# Substitutions in a Nanobody Against HlyU

The target is the transcriptional activator HlyU from Gammaproteobacteria, possibly a single domain of it, and the binder is a nanobody; residues are numbered sequentially along each chain.

Target sequence: MLGKWFKSLLGGSSSDDGSASGQGGPADTAATIEYQGFSIEAAPIPEGGQFRTAGFISGDNDGESKRIQFIRADTTGDRDSAIEHSLAKGKQIVDEQGKALLKRDYL

Starting binder sequence: DVQLQESGGGLVQAGGSLRLSCAASGSLLSMEEVGWWRQAPGKEREFVARIDKYGSIRLADSVKGRFTISIDSAENTLALQMNRLKPEDTAVYYCFAIDKEPYWGQGTQVTVSS

The two are predicted to dock like this:
Amino acid sequence: MLGKWFKSLLGGSSSDDGSASGQGGPADTAATIEYQGFSIEAAPIPEGGQFRTAGFISGDNDGESKRIQFIRADTTGDRDSAIEHSLAKGKQIVDEQGKALLKRDYL
Amino acid sequence: DVQLQESGGGLVQAGGSLRLSCAASGSLLSMEEVGWWRQAPGKEREFVARIDKYGSIRLADSVKGRFTISIDSAENTLALQMNRLKPEDTAVYYCFAIDKEPYWGQGTQVTVSS
């Protein structure tokens, strides 16, 4: 099970890199984790009764903040599952690409 | 590497119609999914419509009954027919294709005036 972020339950991250982030406000309900020096936001995208795996990875590129969207083809019918899948995918992208991801326009 | 180029955007009055087209340098039918997304100022990109590799169509709830998505396989183009347009449909519309990773067009502006 991936680390869980809920606004009301945050005191710290289960992520090994992490300080907790409360960036998923009530209106957005997105979850955010810190991982390997990046911030990963789960932001699944609604698609006619399904939720697409998607989110953002943020990091520092030569002193400048970058926030880059990742989008995948996978969908699920459950929003909480899509959040979990999106965080997992974000971690995988960081693991595979490292700092090089910050030079891309889309992930 | 797939390159996507949109056309057909413009200014239209509410209740009107527009047809967007997207030409692709690679086969659209070989993708996991092709579709249309849109982005209004100050908002994140929002899903509009897609066709997957099995021919299954999905539309956002906000456009069901008004928008139609199609592929012309002979011309290798993706189209979005937009009817009964509303001011809320104002956005930059992006052609989208994805296999292992996403490919995006440059976007075409659609502006719907009251």
């Amino acid at each position: 099970m991936l680390g869980k972020w809920f606004k009301s339950l945050l005191g710290g991250s289960s992520s090994d890199d992490g300080s907790a982030s409360g960036q998923g406000g009530p209106a957005d309900t997105a979850a955010t984790i810190e991982y390997q020096g990046f911030s990963i936001e789960a932001a699944p995208i609604p698609e006619g009764g399904q939720f697409r795996t998607a989110g953002f990875i943020s990091g520092d590129n030569d002193g400048e903040s970058k926030r880059i969207q990742f989008i995948r083809a996978d969908t699920t019918g459950d929003r909480d599952s899509a959040i979990e899948h999106s965080l997992a995918k974000g971690k995988q992208i960081v693991d595979e690409q490292g700092k090089a991801l910050l030079k891309r326009d889309y992930l | 590497d797939v390159q996507l180029q949109e056309s057909g955007g413009g200014l239209v009055q509410a209740g009107g119609s527009l047809r967007l087209s997207c030409a692709a340098s690679g086969s659209l039918l070989s993708m996991e999914e092709v579709g249309w997304w849109r982005q209004a100022p100050g908002k994140e990109r929002e899903f509009v419509a897609r066709i997957d590799k099995y021919g299954s169509i999905r539309l956002a709830d906000s456009v069901k009954g008004r928008f139609t998505i199609s592929i012309d396989s002979a011309e290798n183009t993706l189209a979005l027919q937009m009817n009964r347009l509303k001011p809320e449909d104002t956005a930059v519309y992006y052609c989208f294709a994805i296999d292992k990773e996403p490919y995006w067009g440059q976007g075409t502006q659609v502006t719907v005036s009251s």

Every structure and every change in binding described here is a computational model's prediction, not a laboratory observation.

## 1. R58S

The baseline, meaning the best design so far, is the starting binder. R58 sits in CDR2. Does R58S disrupt the binder's association with the target?

Result: Yes, association is predicted to be disrupted. In the baseline, R58 lies against the target's E47, a pairing of opposite charges. The mutant has no reliably modelled pose, so the contacts of S58 cannot be read. A plausible reason is that serine, short and uncharged, cannot replace what arginine offers an acidic residue. The baseline stays as it is.

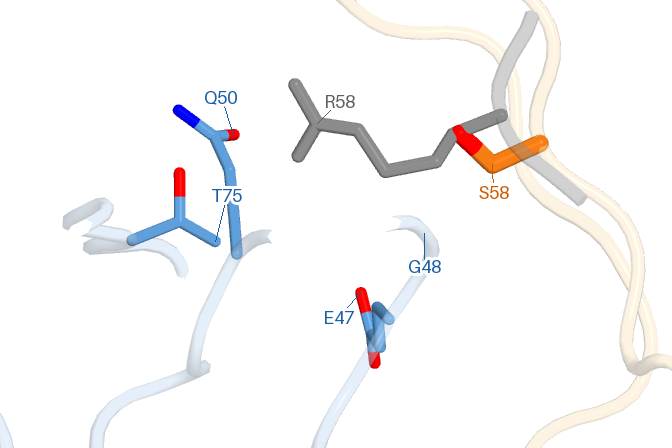
Close-up of R58S, with the old side chain in gray, the new one in orange and the target's E47, G48, Q50 and T75 in blue. The close-ups each come from a single predicted structure, whose polar contacts are dashed; the discussion ignores those that don't recur across predictions.

## 2. E101W

Position 101 is in CDR3, the loop that often contributes most to a nanobody's interface. Would the E101W mutant outcompete the baseline for the target?

Result: Yes, plausibly it would; predicted binding is better. E101 forms a salt bridge with the target's R104. W101 gives that up and instead lies against the target's Q97, R104 and L107. Elsewhere, the binder's E32 now touches the target's A73, and the binder's K100 forms a salt bridge with the target's E96. The broad aromatic surface probably covers more of the target than a single charge pair does. E101W joins the baseline.

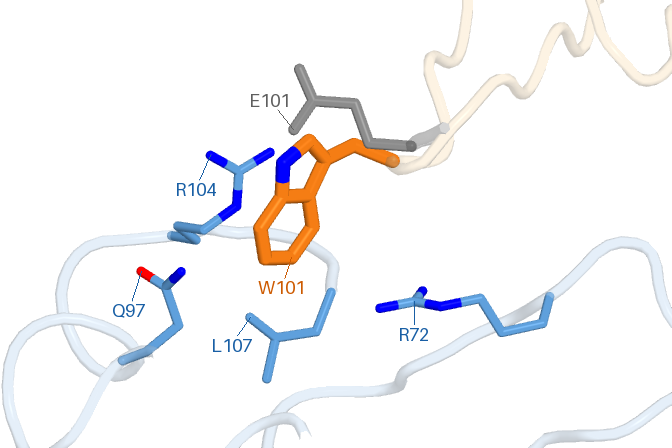
Close-up of E101W, with the target's R72, Q97, R104 and L107.

## 3. F96W

F96 is also in CDR3, and this substitution exchanges one aromatic side chain for a larger one. What verdict would you give F96W for binding the target?

Result: Neutral; predicted binding is about flat. F96 rests on the target's I71, and W96 keeps that contact while adding the target's R72. Nearby, the target's A73 loses its contact with the binder's E32 and gains one with the binder's E33. The new contacts bring no predicted advantage, perhaps because they largely trade one for another. The baseline keeps F96.

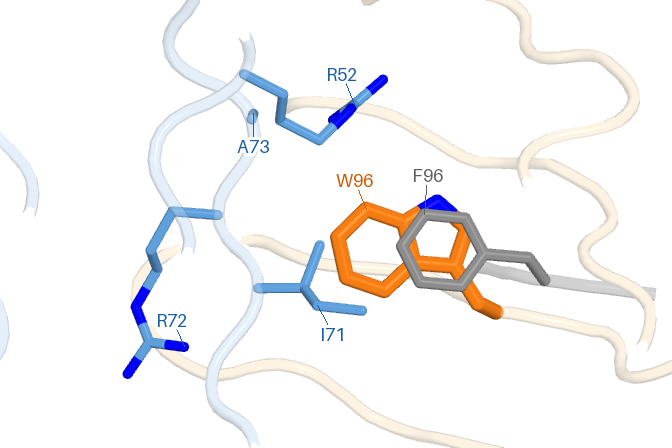
Close-up of F96W, with the target's R52, I71, R72 and A73.

## 4. W101F

This substitution returns to position 101 and replaces tryptophan with a smaller aromatic. I need a binder at least as good as the baseline. Does the W101F mutant clear that bar?

Result: No, it is predicted to fall far short. W101 covers the target's Q97, R104 and L107 in the baseline. With F101 the model finds no dependable pose, so there are no new contacts to compare. The loss suggests that aromaticity alone is not enough here and that tryptophan's extra size matters. W101 stays.

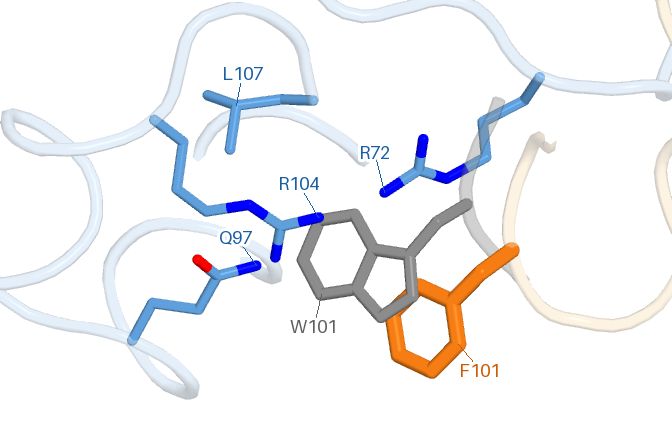
Close-up of W101F, with the target's R72, Q97, R104 and L107.

## 5. F96L

Here the CDR3 phenylalanine becomes a smaller, non-aromatic, still hydrophobic residue. Would you be able to tell me whether F96L damages the interface between this binder and the target?

Result: No, it likely benefits binding, according to the model. F96 touches the target's I71, whereas L96 has no lasting target contact of its own. Its neighbours change instead: the binder's I98 reaches the target's A73, P102 reaches I71, and the backbone of K100 hydrogen-bonds to R72. Contacts from the binder's E32 to A73 and W104 to I71 disappear. The smaller side chain may let the loop settle differently, though the contacts don't prove it. F96L joins the baseline, beside E101W.

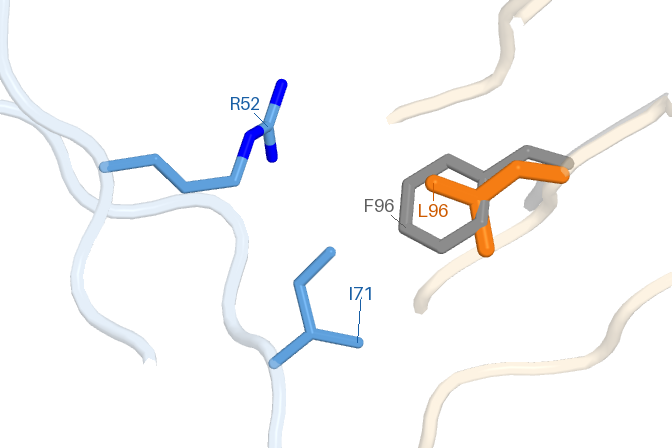
Close-up of F96L, with the target's R52 and I71.

## 6. W101E

This puts the original glutamate back at position 101, now alongside L96. Does W101E disrupt the binder's association with the target?

Result: Yes, association is predicted to be strongly disrupted. W101 lies across the target's Q97, R104 and L107. E101 recovers a salt bridge with R104 but loses the contacts with Q97 and L107. The charge pairing is chemically sensible, yet it apparently cannot make up for the lost aromatic surface. The baseline is unchanged.

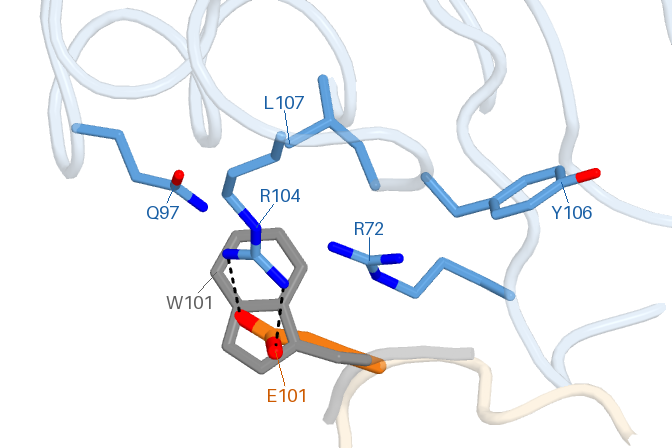
Close-up of W101E, with the target's R72, Q97, R104, Y106 and L107.

## 7. R58A

In the current baseline, the CDR2 residue R58 is replaced by a small, nonpolar one. Would the R58A mutant outcompete the baseline for the target?

Result: No, plausibly it would lose, and by a wide predicted margin. R58 now forms a salt bridge with the target's E47 and lies against Q50. A58 keeps no lasting target contact, and the binder's I98 also loses its contact with the target's R72. Alanine has neither the charge to pair with E47 nor the length to reach it, which probably explains much of the drop. R58 stays.

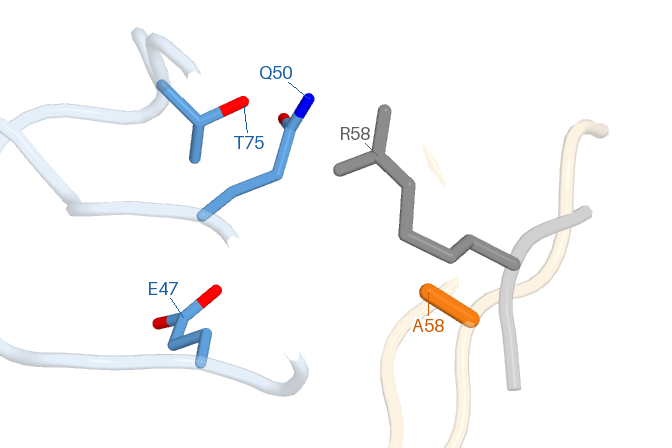
Close-up of R58A, with the target's E47, Q50 and T75.

## 8. L29S

L29 belongs to CDR1, and the substitution makes it smaller and polar. What verdict would you give L29S for binding the target?

Result: Neutral; predicted binding is essentially flat. Neither L29 nor S29 makes a lasting contact with the target, and no other contact changes. A residue that takes no part in the interface can often be altered at little cost, which fits this result. The baseline retains L29.

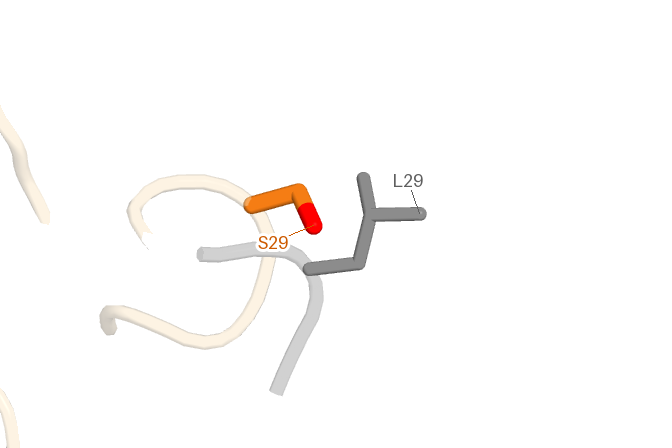
Close-up of L29S, where no target residue is close enough to be drawn.

## 9. K100N

K100 is in CDR3, next to W101. Asparagine is polar like lysine but shorter and uncharged. I need a binder at least as good as the baseline. Does the K100N mutant clear that bar?

Result: No, it is predicted to fall short. K100 makes two contacts: its backbone hydrogen-bonds to the target's R72, and its side chain forms a salt bridge with the target's E96. N100 keeps the backbone bond but loses the salt bridge, and the whole modelled pose shifts. Losing the positive charge opposite E96 is a likely contributor. K100 stays.

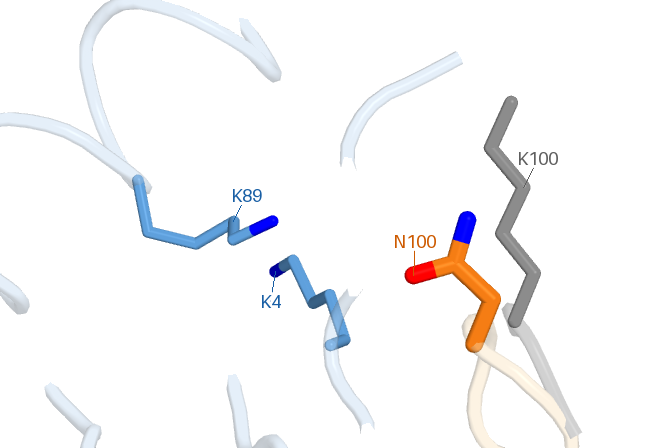
Close-up of K100N, with the old binder laid onto the new pose and the target's K4 and K89 drawn.

## 10. E33W

E33, in CDR1, is an acidic residue; tryptophan is large, aromatic and uncharged. Would you be able to tell me whether E33W damages the interface between this binder and the target?

Result: Yes, binding likely suffers, and the predicted loss is large. E33 forms a salt bridge with the target's R52. The mutant has no trustworthy modelled pose, so what W33 would touch is unknown. Tryptophan cannot supply the negative charge that pairs with R52, and its bulk may not fit either. The baseline keeps E33.

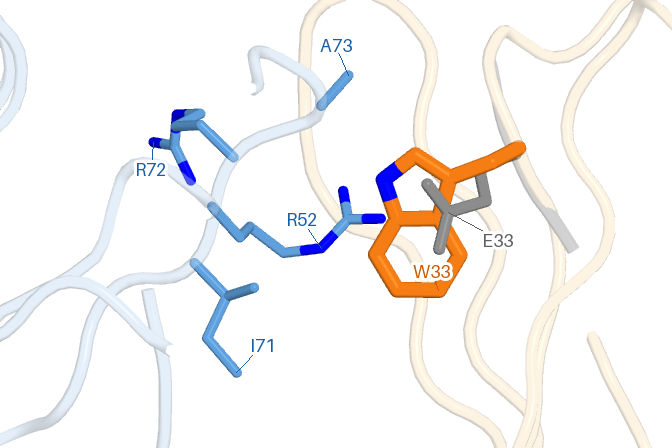
Close-up of E33W, with the target's R52, I71, R72 and A73.

## 11. E33Y

Tyrosine is tried at the same CDR1 position, offering an aromatic ring and a hydroxyl group. Does E33Y disrupt the binder's association with the target?

Result: Yes, association is predicted to be strongly disrupted. Y33 hydrogen-bonds to the target's E47 and lies against R52, but the salt bridge between E33 and R52 is gone. The binder's R58 also gives up its salt bridge with E47 for a hydrogen bond to the backbone of the target's G48. W37 loses R52 and I71, while W104 gains I71. The new contacts seem a poor exchange for two charge pairs. E33 stays.

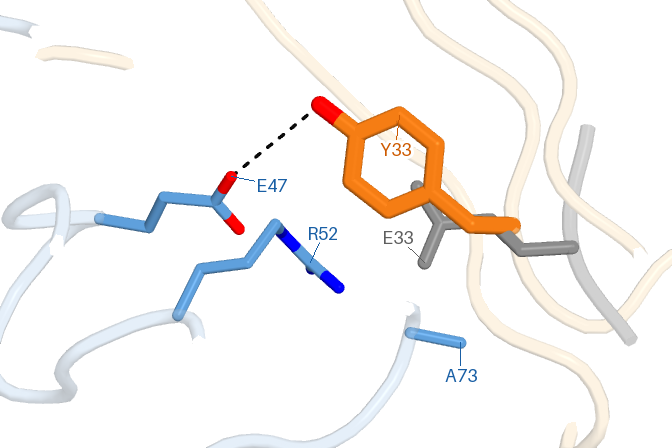
Close-up of E33Y, with the target's E47, R52 and A73.

## 12. R58Y

Next, the CDR2 arginine gives way to a large, aromatic, uncharged residue. Would the R58Y mutant outcompete the baseline for the target?

Result: No, plausibly it would lose; predicted binding is worse. R58 pairs with the target's E47 and lies against Q50, while Y58 has only a marginal contact with Q50. The pose shifts, the binder's R50 picks up a salt bridge with E47, and P102 loses the target's I71. Size alone evidently does not replace the arginine, probably because its charge matters. The baseline is unchanged.

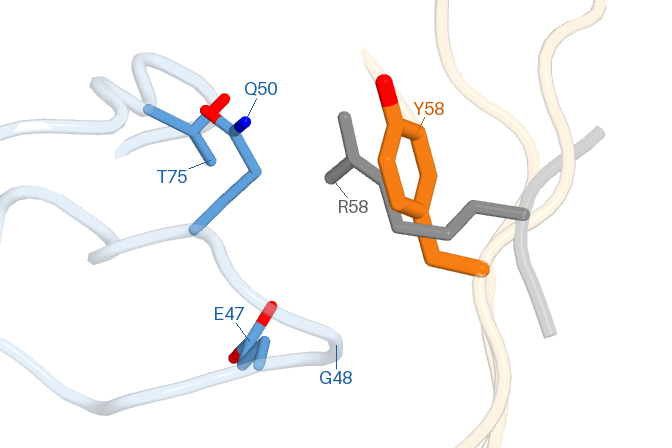
Close-up of R58Y, with the target's E47, G48, Q50 and T75.

## 13. R58G

Glycine removes the side chain at position 58 altogether. What verdict would you give R58G for binding the target?

Result: Unfavourable; predicted binding goes down. G58 has no lasting contact with the target, so the links to E47 and Q50 vanish. The binder's R50 again forms a salt bridge with E47, yet the mutant still ranks below the baseline. One arginine taking over the charge pairing is apparently not equivalent to having R58 in place. R58 stays.

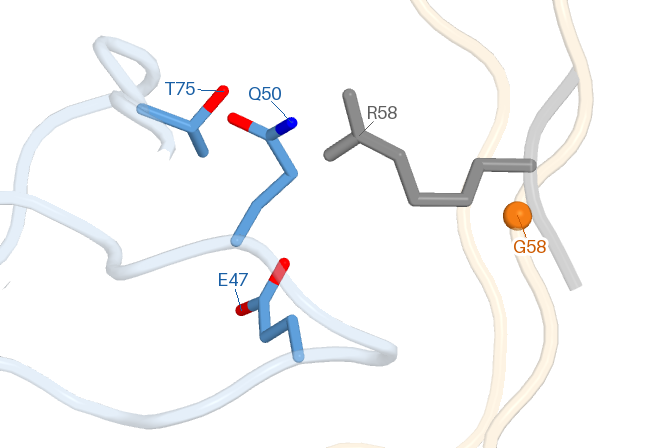
Close-up of R58G, with the target's E47, Q50 and T75.

## 14. W101Q

Glutamine is polar, uncharged and non-aromatic, and it now stands in for the CDR3 tryptophan. I need a binder at least as good as the baseline. Does the W101Q mutant clear that bar?

Result: No, it is predicted to fall far short. Q101 hydrogen-bonds to the target's R104, but the tryptophan's contacts with Q97 and L107 are lost. Two salt bridges elsewhere also vanish: the binder's R58 with the target's E47, and K100 with E96. A polar side chain probably cannot cover this patch as the aromatic one does. W101 stays.

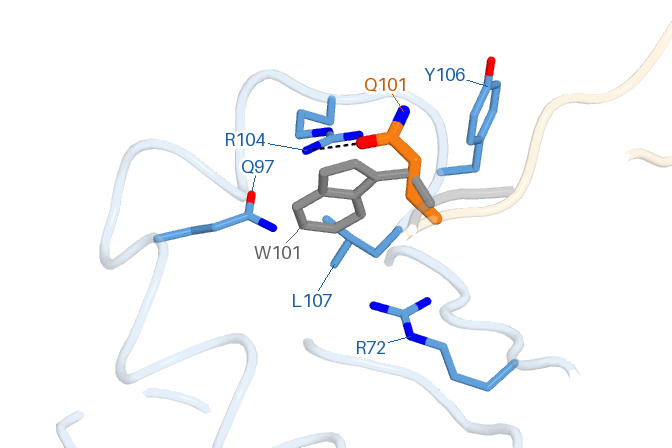
Close-up of W101Q, with the target's R72, Q97, R104, Y106 and L107.

## 15. W101F

The fourth trial's substitution returns, this time with L96 rather than F96 in the baseline. Would you be able to tell me whether W101F damages the interface between this binder and the target?

Result: Yes, binding likely suffers, as the model sees it. Here the pose can be read, and F101 touches the same target residues as W101: Q97, R104 and L107. The target's I71 loses the binder's W37 and gains W104. The contact list alone doesn't explain the loss; phenylalanine's smaller surface is a reasonable guess. The baseline keeps W101.

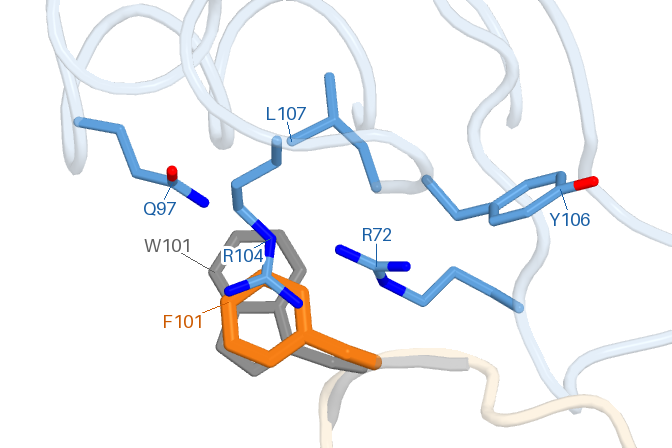
Close-up of W101F in the later baseline, with the target's R72, Q97, R104, Y106 and L107.

## 16. I98Y

I98 is a compact hydrophobic residue in CDR3, and tyrosine is bulkier and carries a hydroxyl group. Does I98Y disrupt the binder's association with the target?

Result: Yes, association is predicted to be strongly disrupted. I98 nestles against the target's R72 and A73. The mutant yields no pose the model can trust, leaving the contacts of Y98 unknown. The larger side chain may simply not fit where isoleucine does. I98 stays.

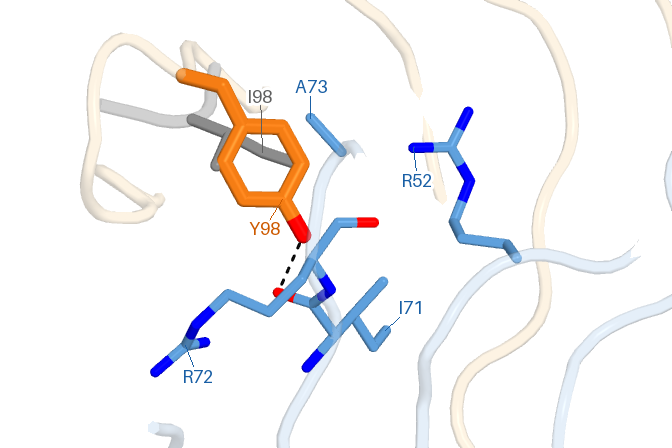
Close-up of I98Y, with the target's R52, I71, R72 and A73.

## 17. K100S

Serine is smaller than asparagine and likewise uncharged. Would the K100S mutant outcompete the baseline for the target?

Result: No, plausibly it would lose; predicted binding is worse. The backbone of S100 still hydrogen-bonds to the target's R72, but the lysine's salt bridge with E96 is gone. No other contact changes, so the missing charge pair is the likeliest reason. K100 stays.

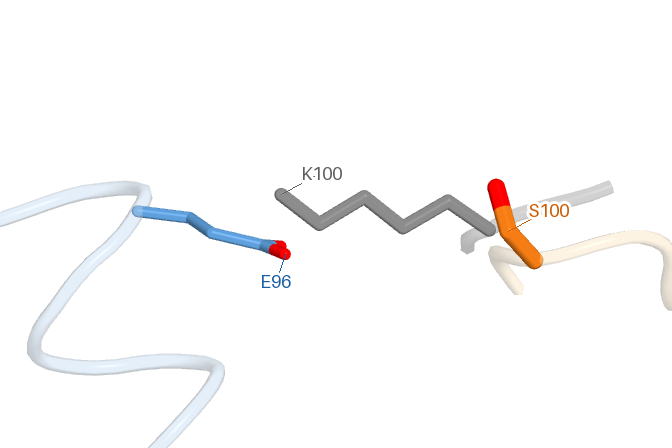
Close-up of K100S, with the target's E96.

## 18. Y54G

Y54 is in CDR2, and glycine strips away its aromatic side chain. What verdict would you give Y54G for binding the target?

Result: Favourable; predicted binding goes up. Neither Y54 nor G54 makes a lasting contact with the target. The one listed change is a salt bridge between the binder's R50 and the target's E47, formed while R58 keeps its own. That may help, but the same R50 contact appears in the weaker R58Y and R58G mutants, so it is no guarantee of a gain. Y54G joins the baseline, with E101W and F96L.

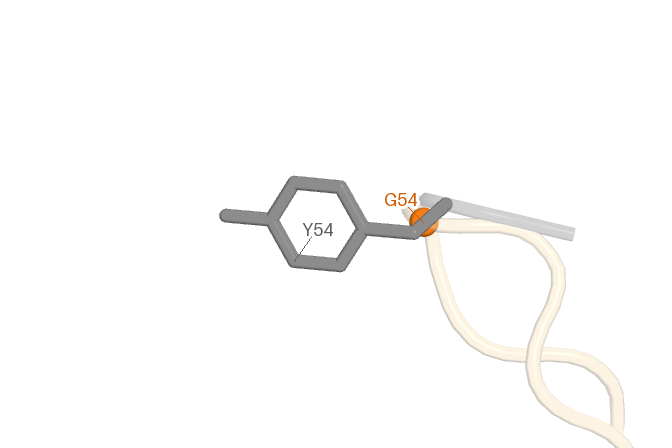
Close-up of Y54G, where no target residue is close enough to be drawn.

## 19. E33L

Leucine is close to glutamate in size but hydrophobic and uncharged. I need a binder at least as good as the baseline. Does the E33L mutant clear that bar?

Result: No, it is predicted to fall far short. L33 lies against the target's R52 and A73, but it cannot form the salt bridge that E33 makes with R52. The pose shifts, and the binder's R50 loses its hydrogen bond to the backbone of A73. Touching R52 is evidently not enough; the negative charge probably matters. The baseline keeps E33.

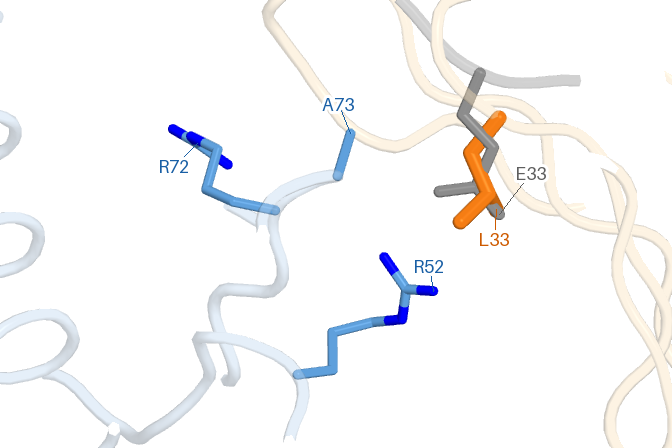
Close-up of E33L, with the target's R52, R72 and A73.

## The final design

The best design carries E101W, F96L and Y54G, and its predicted binding is far better than the starting binder's. The model is confident in its interface.

Final binder sequence: DVQLQESGGGLVQAGGSLRLSCAASGSLLSMEEVGWWRQAPGKEREFVARIDKGGSIRLADSVKGRFTISIDSAENTLALQMNRLKPEDTAVYYCLAIDKWPYWGQGTQVTVSS

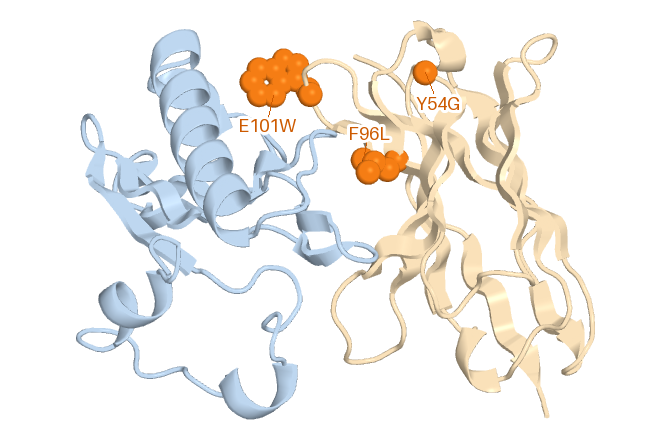
The whole final complex, with the target in pale blue, the binder in pale orange and the side chains that differ from the start as orange spheres.

## What this target wants from a binder

The predictions favor a binder that matches the target's charges and covers its hydrophobic and aromatic patches. Position 33 favors glutamate, opposite the target's R52; tryptophan, tyrosine and leucine all fare far worse. Position 58 favors arginine, opposite E47, over serine, alanine, tyrosine or glycine. Position 100 favors lysine, opposite E96; asparagine and serine keep the backbone hydrogen bond to R72 but still lose ground.

Position 101 favors tryptophan, spread over Q97, R104 and L107. Glutamate, glutamine and phenylalanine all rank lower, so neither a polar link to R104 nor a smaller ring suffices. Position 98 appears to want a compact hydrophobic residue, though only tyrosine is tried against isoleucine.

Not every useful position touches the target. Leucine at 96 and glycine at 54 improve the predictions without lasting contacts of their own, and the reasons remain uncertain. Position 29 tolerates serine. W37, F47, R50, P102 and W104 also line the final interface, but no trial substitutes them, so their importance is inferred from contacts alone.

What the predictions advise against is removing a paired charge, swapping W101 for something smaller or polar, or counting a new contact as a gain without asking what it replaces.